# Designing a minibinder against a DUF1540 protein

The target is a bacterial DUF1540 domain-containing protein, and the sequence used may be just one domain of it. The site consists of loops bearing hydrophobic side chains, several polar ones and exposed backbone.

Target sequence: MTTATAPVSTCAATACAFNDSQSCTAVAITVGGVTGSASCTTFAELDVRAGLSDGRGQVGACHRVDCVHNSNLLCSASGIEVADSAACTTYEAR

Starting minibinder, 86 residues: NLYSKLLKRKRARRRVGDITYEVEIGLYSSGEWEVDLWAYDSKTGEMLDRIAIESTSLKEVINRVQKKVHPEMFDMFIELLKKIKQ

Modelled complex:
């Protein structure tokens, strides 16, 4: 069975090594967090820029199983928005 | 000295259901990064996958890891890398 997963539509976390002009250059990101929140745990402030030149981060794993968009640990939204804090603002608790 | 010394090494192990992941990152005095990533069957301990990457470019290491690994392993790798850079 093939399960589609959402891309990162935009990412305002410009300090991230994978941020290129508010696009995510990682192949896949992980969304985690604690009670009542969701955040991109792939976010990394590094002294180098990384990622692939044509990469568009997809949600490769989402641990927020309480999110209405979570489908088999992937994201069924059409895309996610990531804030400057690395928060997933598309997160919506059941 | 004509040989490289290990400056820092961190490793992590995480069980995700039926798969157990292990990541080890080493940084050497030559500037070389060595990354080893393993996946094991959690019940039997059978090695399901192993990836080894060496490079003096952190950018290259990061990019090669993300091309080759499951998202959970990549998450572990980034988490561990952040700890080394602290």
């Amino acid at each position: 069975m093939t399960t589609a997963t959402a891309p990162v539509s935009t990412c305002a976390a410009t300090a991230c090594a994978f941020n290129d002009s508010q696009s995510c250059t990682a192949v896949a990101i992980t969304v985690g967090g604690v009670t009542g929140s969701a955040s991109c745990t792939t976010f990394a402030e590094l002294d180098v820029r990384a990622g692939l030149s044509d990469g568009r981060g997809q949600v490769g794993a989402c641990h927020r199983v309480d999110c209405v968009h979570n489908s088999n640990l992937l994201c069924s939204a059409s895309g996610i928005e990531v804030a400057d804090s690395a928060a997933c603002t598309t997160y919506e608790a059941r | 000295n004509l040989y490289s010394k290990l400056l820092k090494r961190k490793r992590a192990r995480r069980r995700v259901g039926d798969i157990t992941y292990e990541v080890e990152i080493g940084l050497y005095s030559s500037g070389e990064w060595e990354v080893d990533l393993w996946a094991y069957d959690s019940k039997t301990g059978e090695m399901l996958d192993r990836i080894a990457i060496e490079s003096t470019s952190l950018k290259e290491v990061i990019n090669r890891v993300q091309k080759k690994v499951h998202p959970e392993m990549f998450d572990m790798f980034i988490e561990l890398l952040k700890k080394i850079k602290q």

The binder meets the site with two helices, the first contributing positions between 58 and 67 and the second between 71 and 85. All structures and binding outcomes here are computed predictions, not measurements. Each trial mutates the best design so far, the incumbent, and is compared with it.

## 1. I62L and L81Q

Binder I62 rests against target F18 and A50, and binder L81 against target L46. Together, the mutations are predicted to diminish binding and are dropped. L62 trades target F18 for L46, Q81 still touches L46, and binder P71 and E72 lose their contacts. Altered branching or added polarity could be responsible.

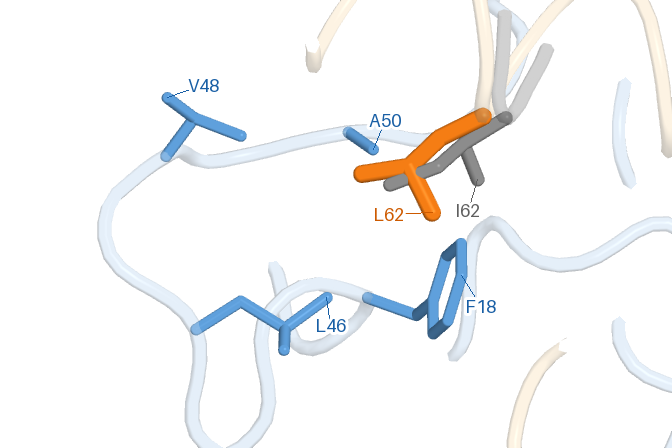
I62L near target F18, L46 and A50, with the old side chain gray, the new one orange and target residues blue. In every panel, a dashed line is a polar contact in that particular model; some don't hold up in repeat predictions, and the text doesn't count them.

## 2. Q66L

Binder Q66 touches target V27 and hydrogen-bonds to its backbone. Leucine is expected to hurt, so glutamine stays. L66 reaches target A26, V27, G51 and L52, but in this design the wider packing apparently does not repay the lost hydrogen bond.

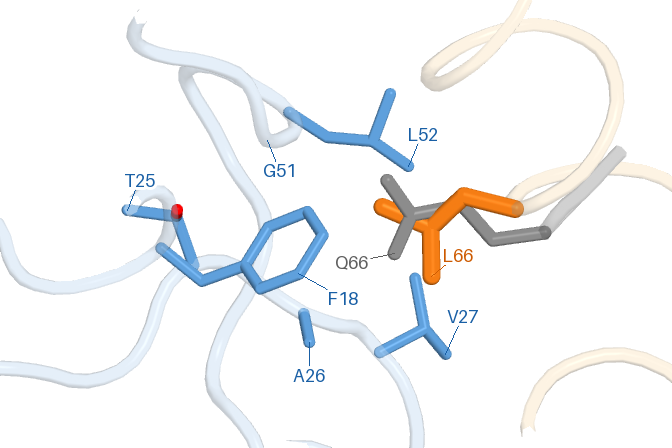
Q66L among target A26, V27, G51 and L52.

## 3. F74G

The ring of binder F74 lies against target F18 and T42. Glycine brings a large predicted loss and is discarded. The variant cannot be placed reliably on the target. Removing the side chain probably leaves a cavity, and glycine may also loosen the helix.

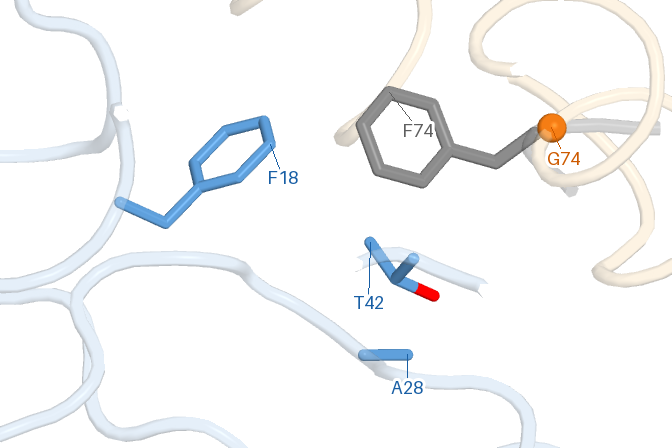
F74G beside target F18, A28 and T42.

## 4. Q66I

This mutation removes the amide through which binder Q66 bonds to the backbone of target V27. It is predicted to boost binding and joins the incumbent. I66 contacts target F18, V27 and L52, while binder F74 gains target A26. Isoleucine's branching may suit this hydrophobic patch, since it reaches F18, which leucine missed in trial 2.

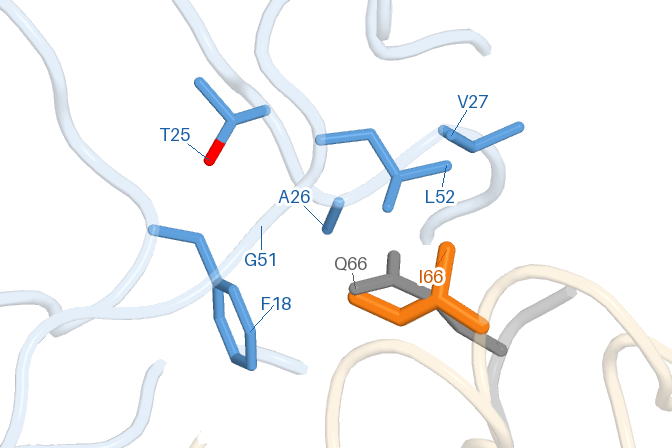
Q66I among target F18, V27 and L52.

## 5. F74L

Binder F74 now touches target F18, A26 and T42. Leucine leaves predicted binding about the same and is not adopted. L74 retains only T42, while other contacts shift: binder D75, for example, gains a hydrogen bond to target T42, and binder K82 loses one to target F43. The changes may cancel out.

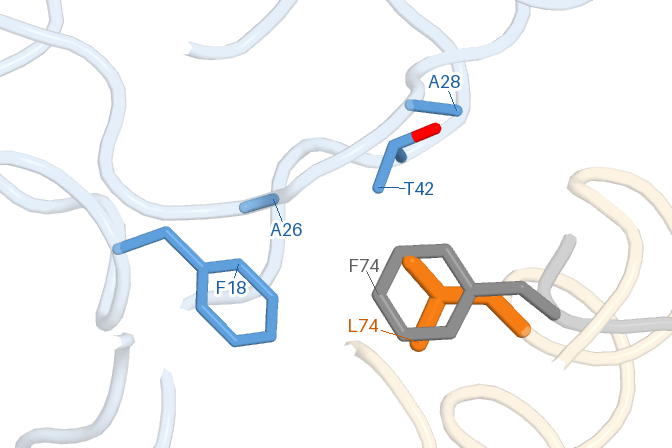
F74L near target F18, A26 and T42.

## 6. E72D and D75V

Binder E72 hydrogen-bonds to target H63, while binder D75 touches target T30 and bonds to T41. The pair is predicted to stabilize the complex, and both mutations are carried forward. D72 has no consistent partner, and V75 only grazes target T30 and T42, so the contacts do not explain the gain. Valine might avoid the cost of burying a charge, but neither mutation is tested alone.

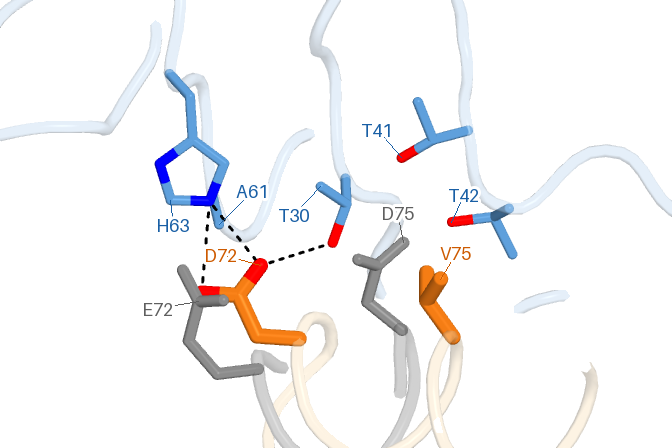
E72D and D75V with target T30, T41, T42 and H63.

## 7. P71N

Binder P71, in the second helix, makes only slight contact with target A28. Asparagine is expected to hurt badly, and proline stays. N71 brushes target A28, T30, G60 and A61, while binder I66 loses target A26. These small shifts explain little; proline's rigidity may help position the helix.

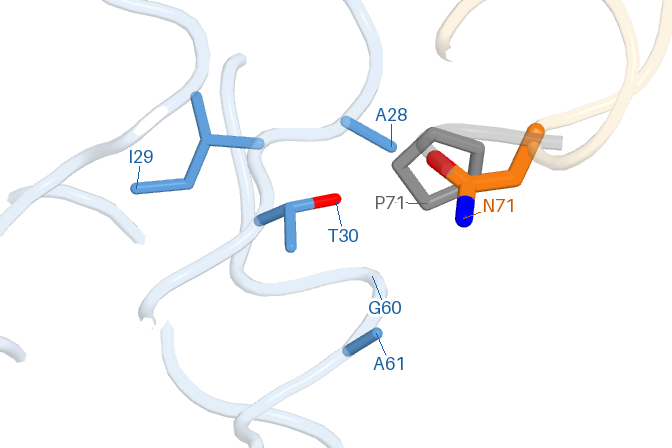
P71N near target A28, T30, G60 and A61.

## 8. K67L

Binder K67 has no persistent target contact in the incumbent. Leucine is predicted to be neutral and is left out. L67 meets target L52, and binder D72 and V75 pick up target H63 and T41, respectively. Extra hydrophobic contact at this position seems to add little.

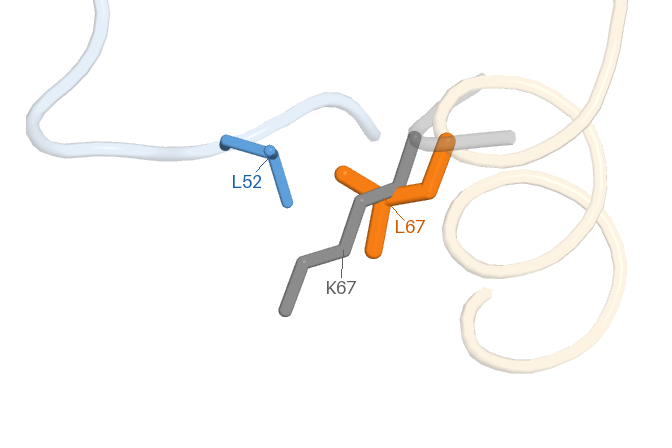
K67L beside target L52.

## 9. I62S and N63W

Binder I62 sits against target F18 and A50, and binder N63 hydrogen-bonds to the backbone of target G51. The double mutation is predicted to destabilize the complex severely and is rejected. No dependable binding arrangement emerges. Serine likely gives up hydrophobic packing and tryptophan may crowd the loop, though their effects cannot be separated.

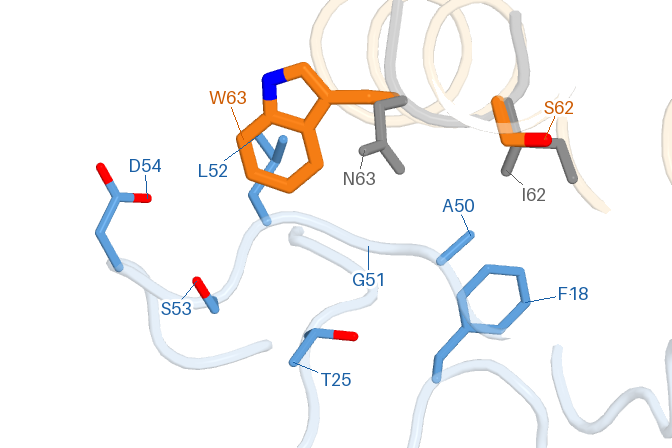
I62S and N63W laid onto the earlier design's pose, near target F18, A50, G51 and L52.

## 10. I78M

Binder I78 leans on target F18. Methionine produces a large predicted loss, so the incumbent stands. M78 keeps that contact and adds target L46, which leaves the result unexplained. Possibly the longer, more flexible chain fits less snugly than isoleucine.

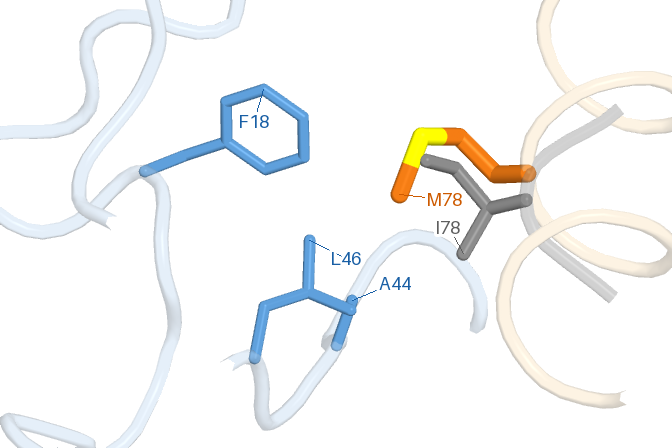
I78M among target F18, A44 and L46.

## 11. F74L

The mutation from trial 5 returns in an incumbent carrying D72 and V75, where binder F74 touches only target F18. It is expected to help and is adopted. L74 contacts target T42, binder V75 settles against target T30 and T41, and binder I78 gains target A44. The smaller side chain may let the helix seat better, a benefit that appears to depend on one or both mutations from trial 6.

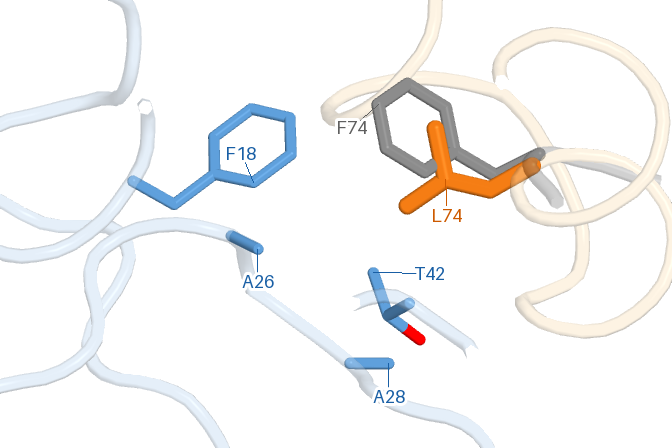
F74L with target F18, A28 and T42.

## 12. I66Q

Binder I66 now spans target F18, A26, V27, G51 and L52. Restoring glutamine is predicted to diminish binding, so isoleucine remains. Q66 recovers the backbone hydrogen bond to target V27 but touches nothing else, and binder I78 loses target T42. As in trial 4, isoleucine's packing seems worth more than that bond.

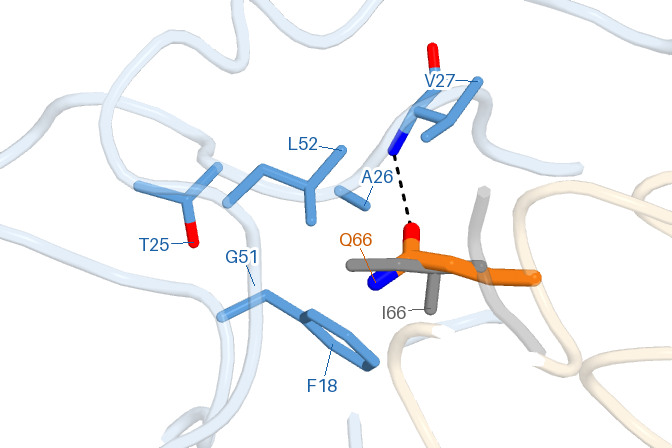
I66Q among target F18, A26, V27, G51 and L52.

## 13. D72T and K82Y

Binder D72 now hydrogen-bonds to target T30 and H63, while binder K82 skims target F43 through L46. The combination gives a large predicted loss and is dropped. Y82 bonds to the backbone of target E45 and contacts L46, but T72 loses both hydrogen bonds, and the backbone of binder P71 loses its bond to target T30. The broken polar network is a plausible cause, although tyrosine may contribute.

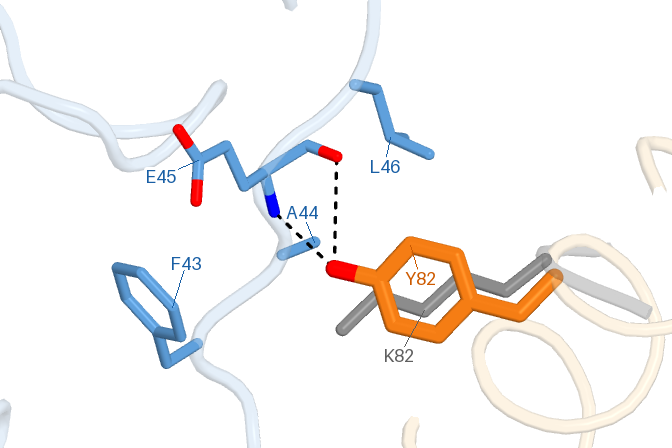
K82Y alongside target F43, A44, E45 and L46.

## 14. I66L

Binder I66 covers the patch formed by target F18, A26, V27, G51 and L52. With leucine, predicted binding is essentially unchanged, and the incumbent is retained. L66 keeps all but V27, and binder K59 gains target A50. Unlike in trial 2, leucine reaches target F18, which may be why it is tolerated here.

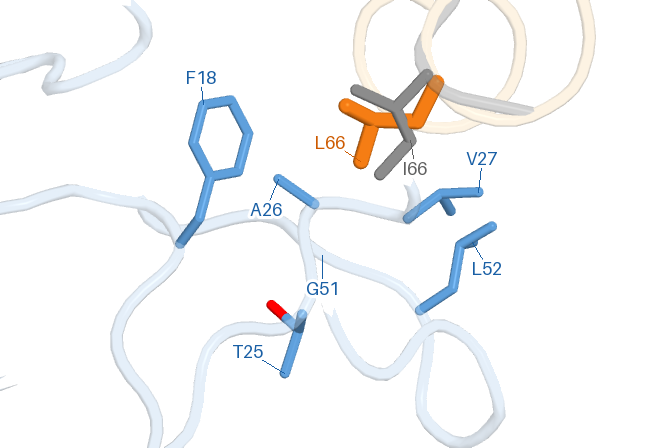
I66L near target F18, A26, V27, G51 and L52.

## 15. N63Y

Binder N63 lies against target G51 and L52 and hydrogen-bonds to the G51 backbone. Tyrosine is predicted to destabilize the complex and is not kept. Y63 touches only L52, and binder I66 loses target A26. A short amide probably suits this exposed backbone better than a bulky ring.

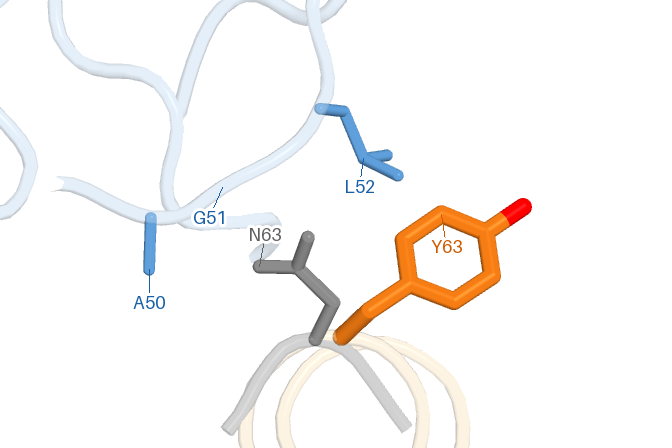
N63Y beside target A50, G51 and L52.

## 16. I66W

Tryptophan replaces binder I66 amid target F18, A26, V27, G51 and L52. It is predicted to diminish binding sharply and is rejected. The binder's placement becomes uncertain, suggesting that the indole is too large for a space that accepts isoleucine or leucine.

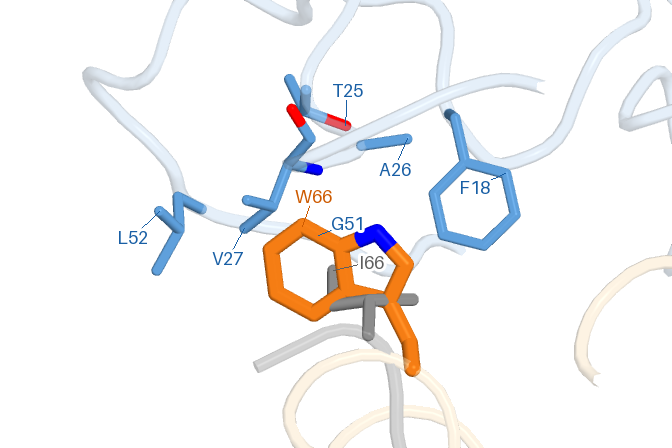
I66W among target F18, A26, V27, G51 and L52.

## 17. D72S

Binder D72 rests on target H63 and hydrogen-bonds to both it and target T30. Serine is expected to hurt greatly, so aspartate stays. S72 makes only glancing contact with T30, and binder I66, P71 and V75 lose packing against target A26, I29 and T30, respectively. A short hydroxyl side chain apparently cannot bridge two partners as the carboxylate does, consistent with trial 13.

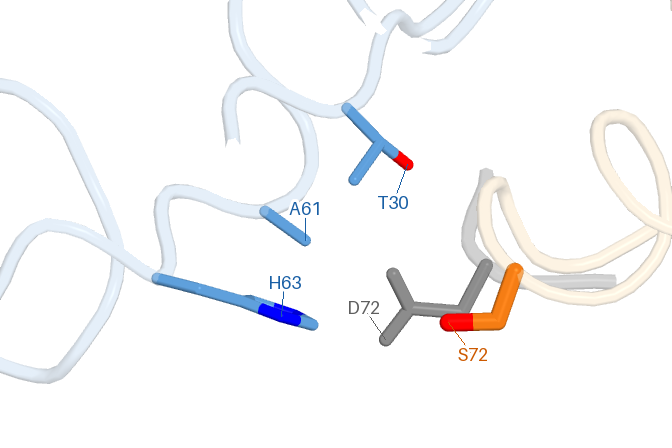
D72S near target T30, A61 and H63.

## The final design

The best design comes from trial 11: NLYSKLLKRKRARRRVGDITYEVEIGLYSSGEWEVDLWAYDSKTGEMLDRIAIESTSLKEVINRVIKKVHPDMLVMFIELLKKIKQ

It carries Q66I, E72D, F74L and D75V. Together they give a large predicted gain over the start, with a confidently modelled interface.

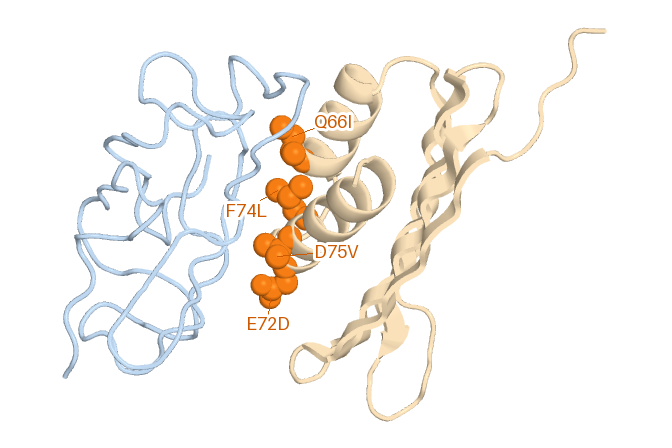
The final complex, with the target pale blue, the binder pale orange and side chains that differ from the start as orange spheres.

## What this target wants from a binder

The predictions favor medium-sized, branched hydrophobic side chains around target F18, supplied by binder I62, I66 and I78. At position 66, isoleucine is preferred to glutamine, and leucine matches it in the design where it too reaches F18. Binder L74 and V75 cover target T30, T41 and T42, though leucine's advantage at 74 appears only with D72 and V75 present.

Around this core, the predictions favor short polar side chains: binder N63 for the backbone of target G51, and binder D72 for target T30 and H63, with a rigid proline at 71. Binder L58 and L81 contact target V48 and L46, respectively, and binder K85 forms a salt bridge with target D47, but none of these three is tested alone.

The predictions argue against glycine at binder position 74, bulky aromatics at 63 or 66, methionine at 78, asparagine at 71 and small hydroxyl side chains at 72. Extra contacts alone, as at 67 and 78, do not ensure a predicted gain, and a neutral mutation can be worth retesting once its neighbors change.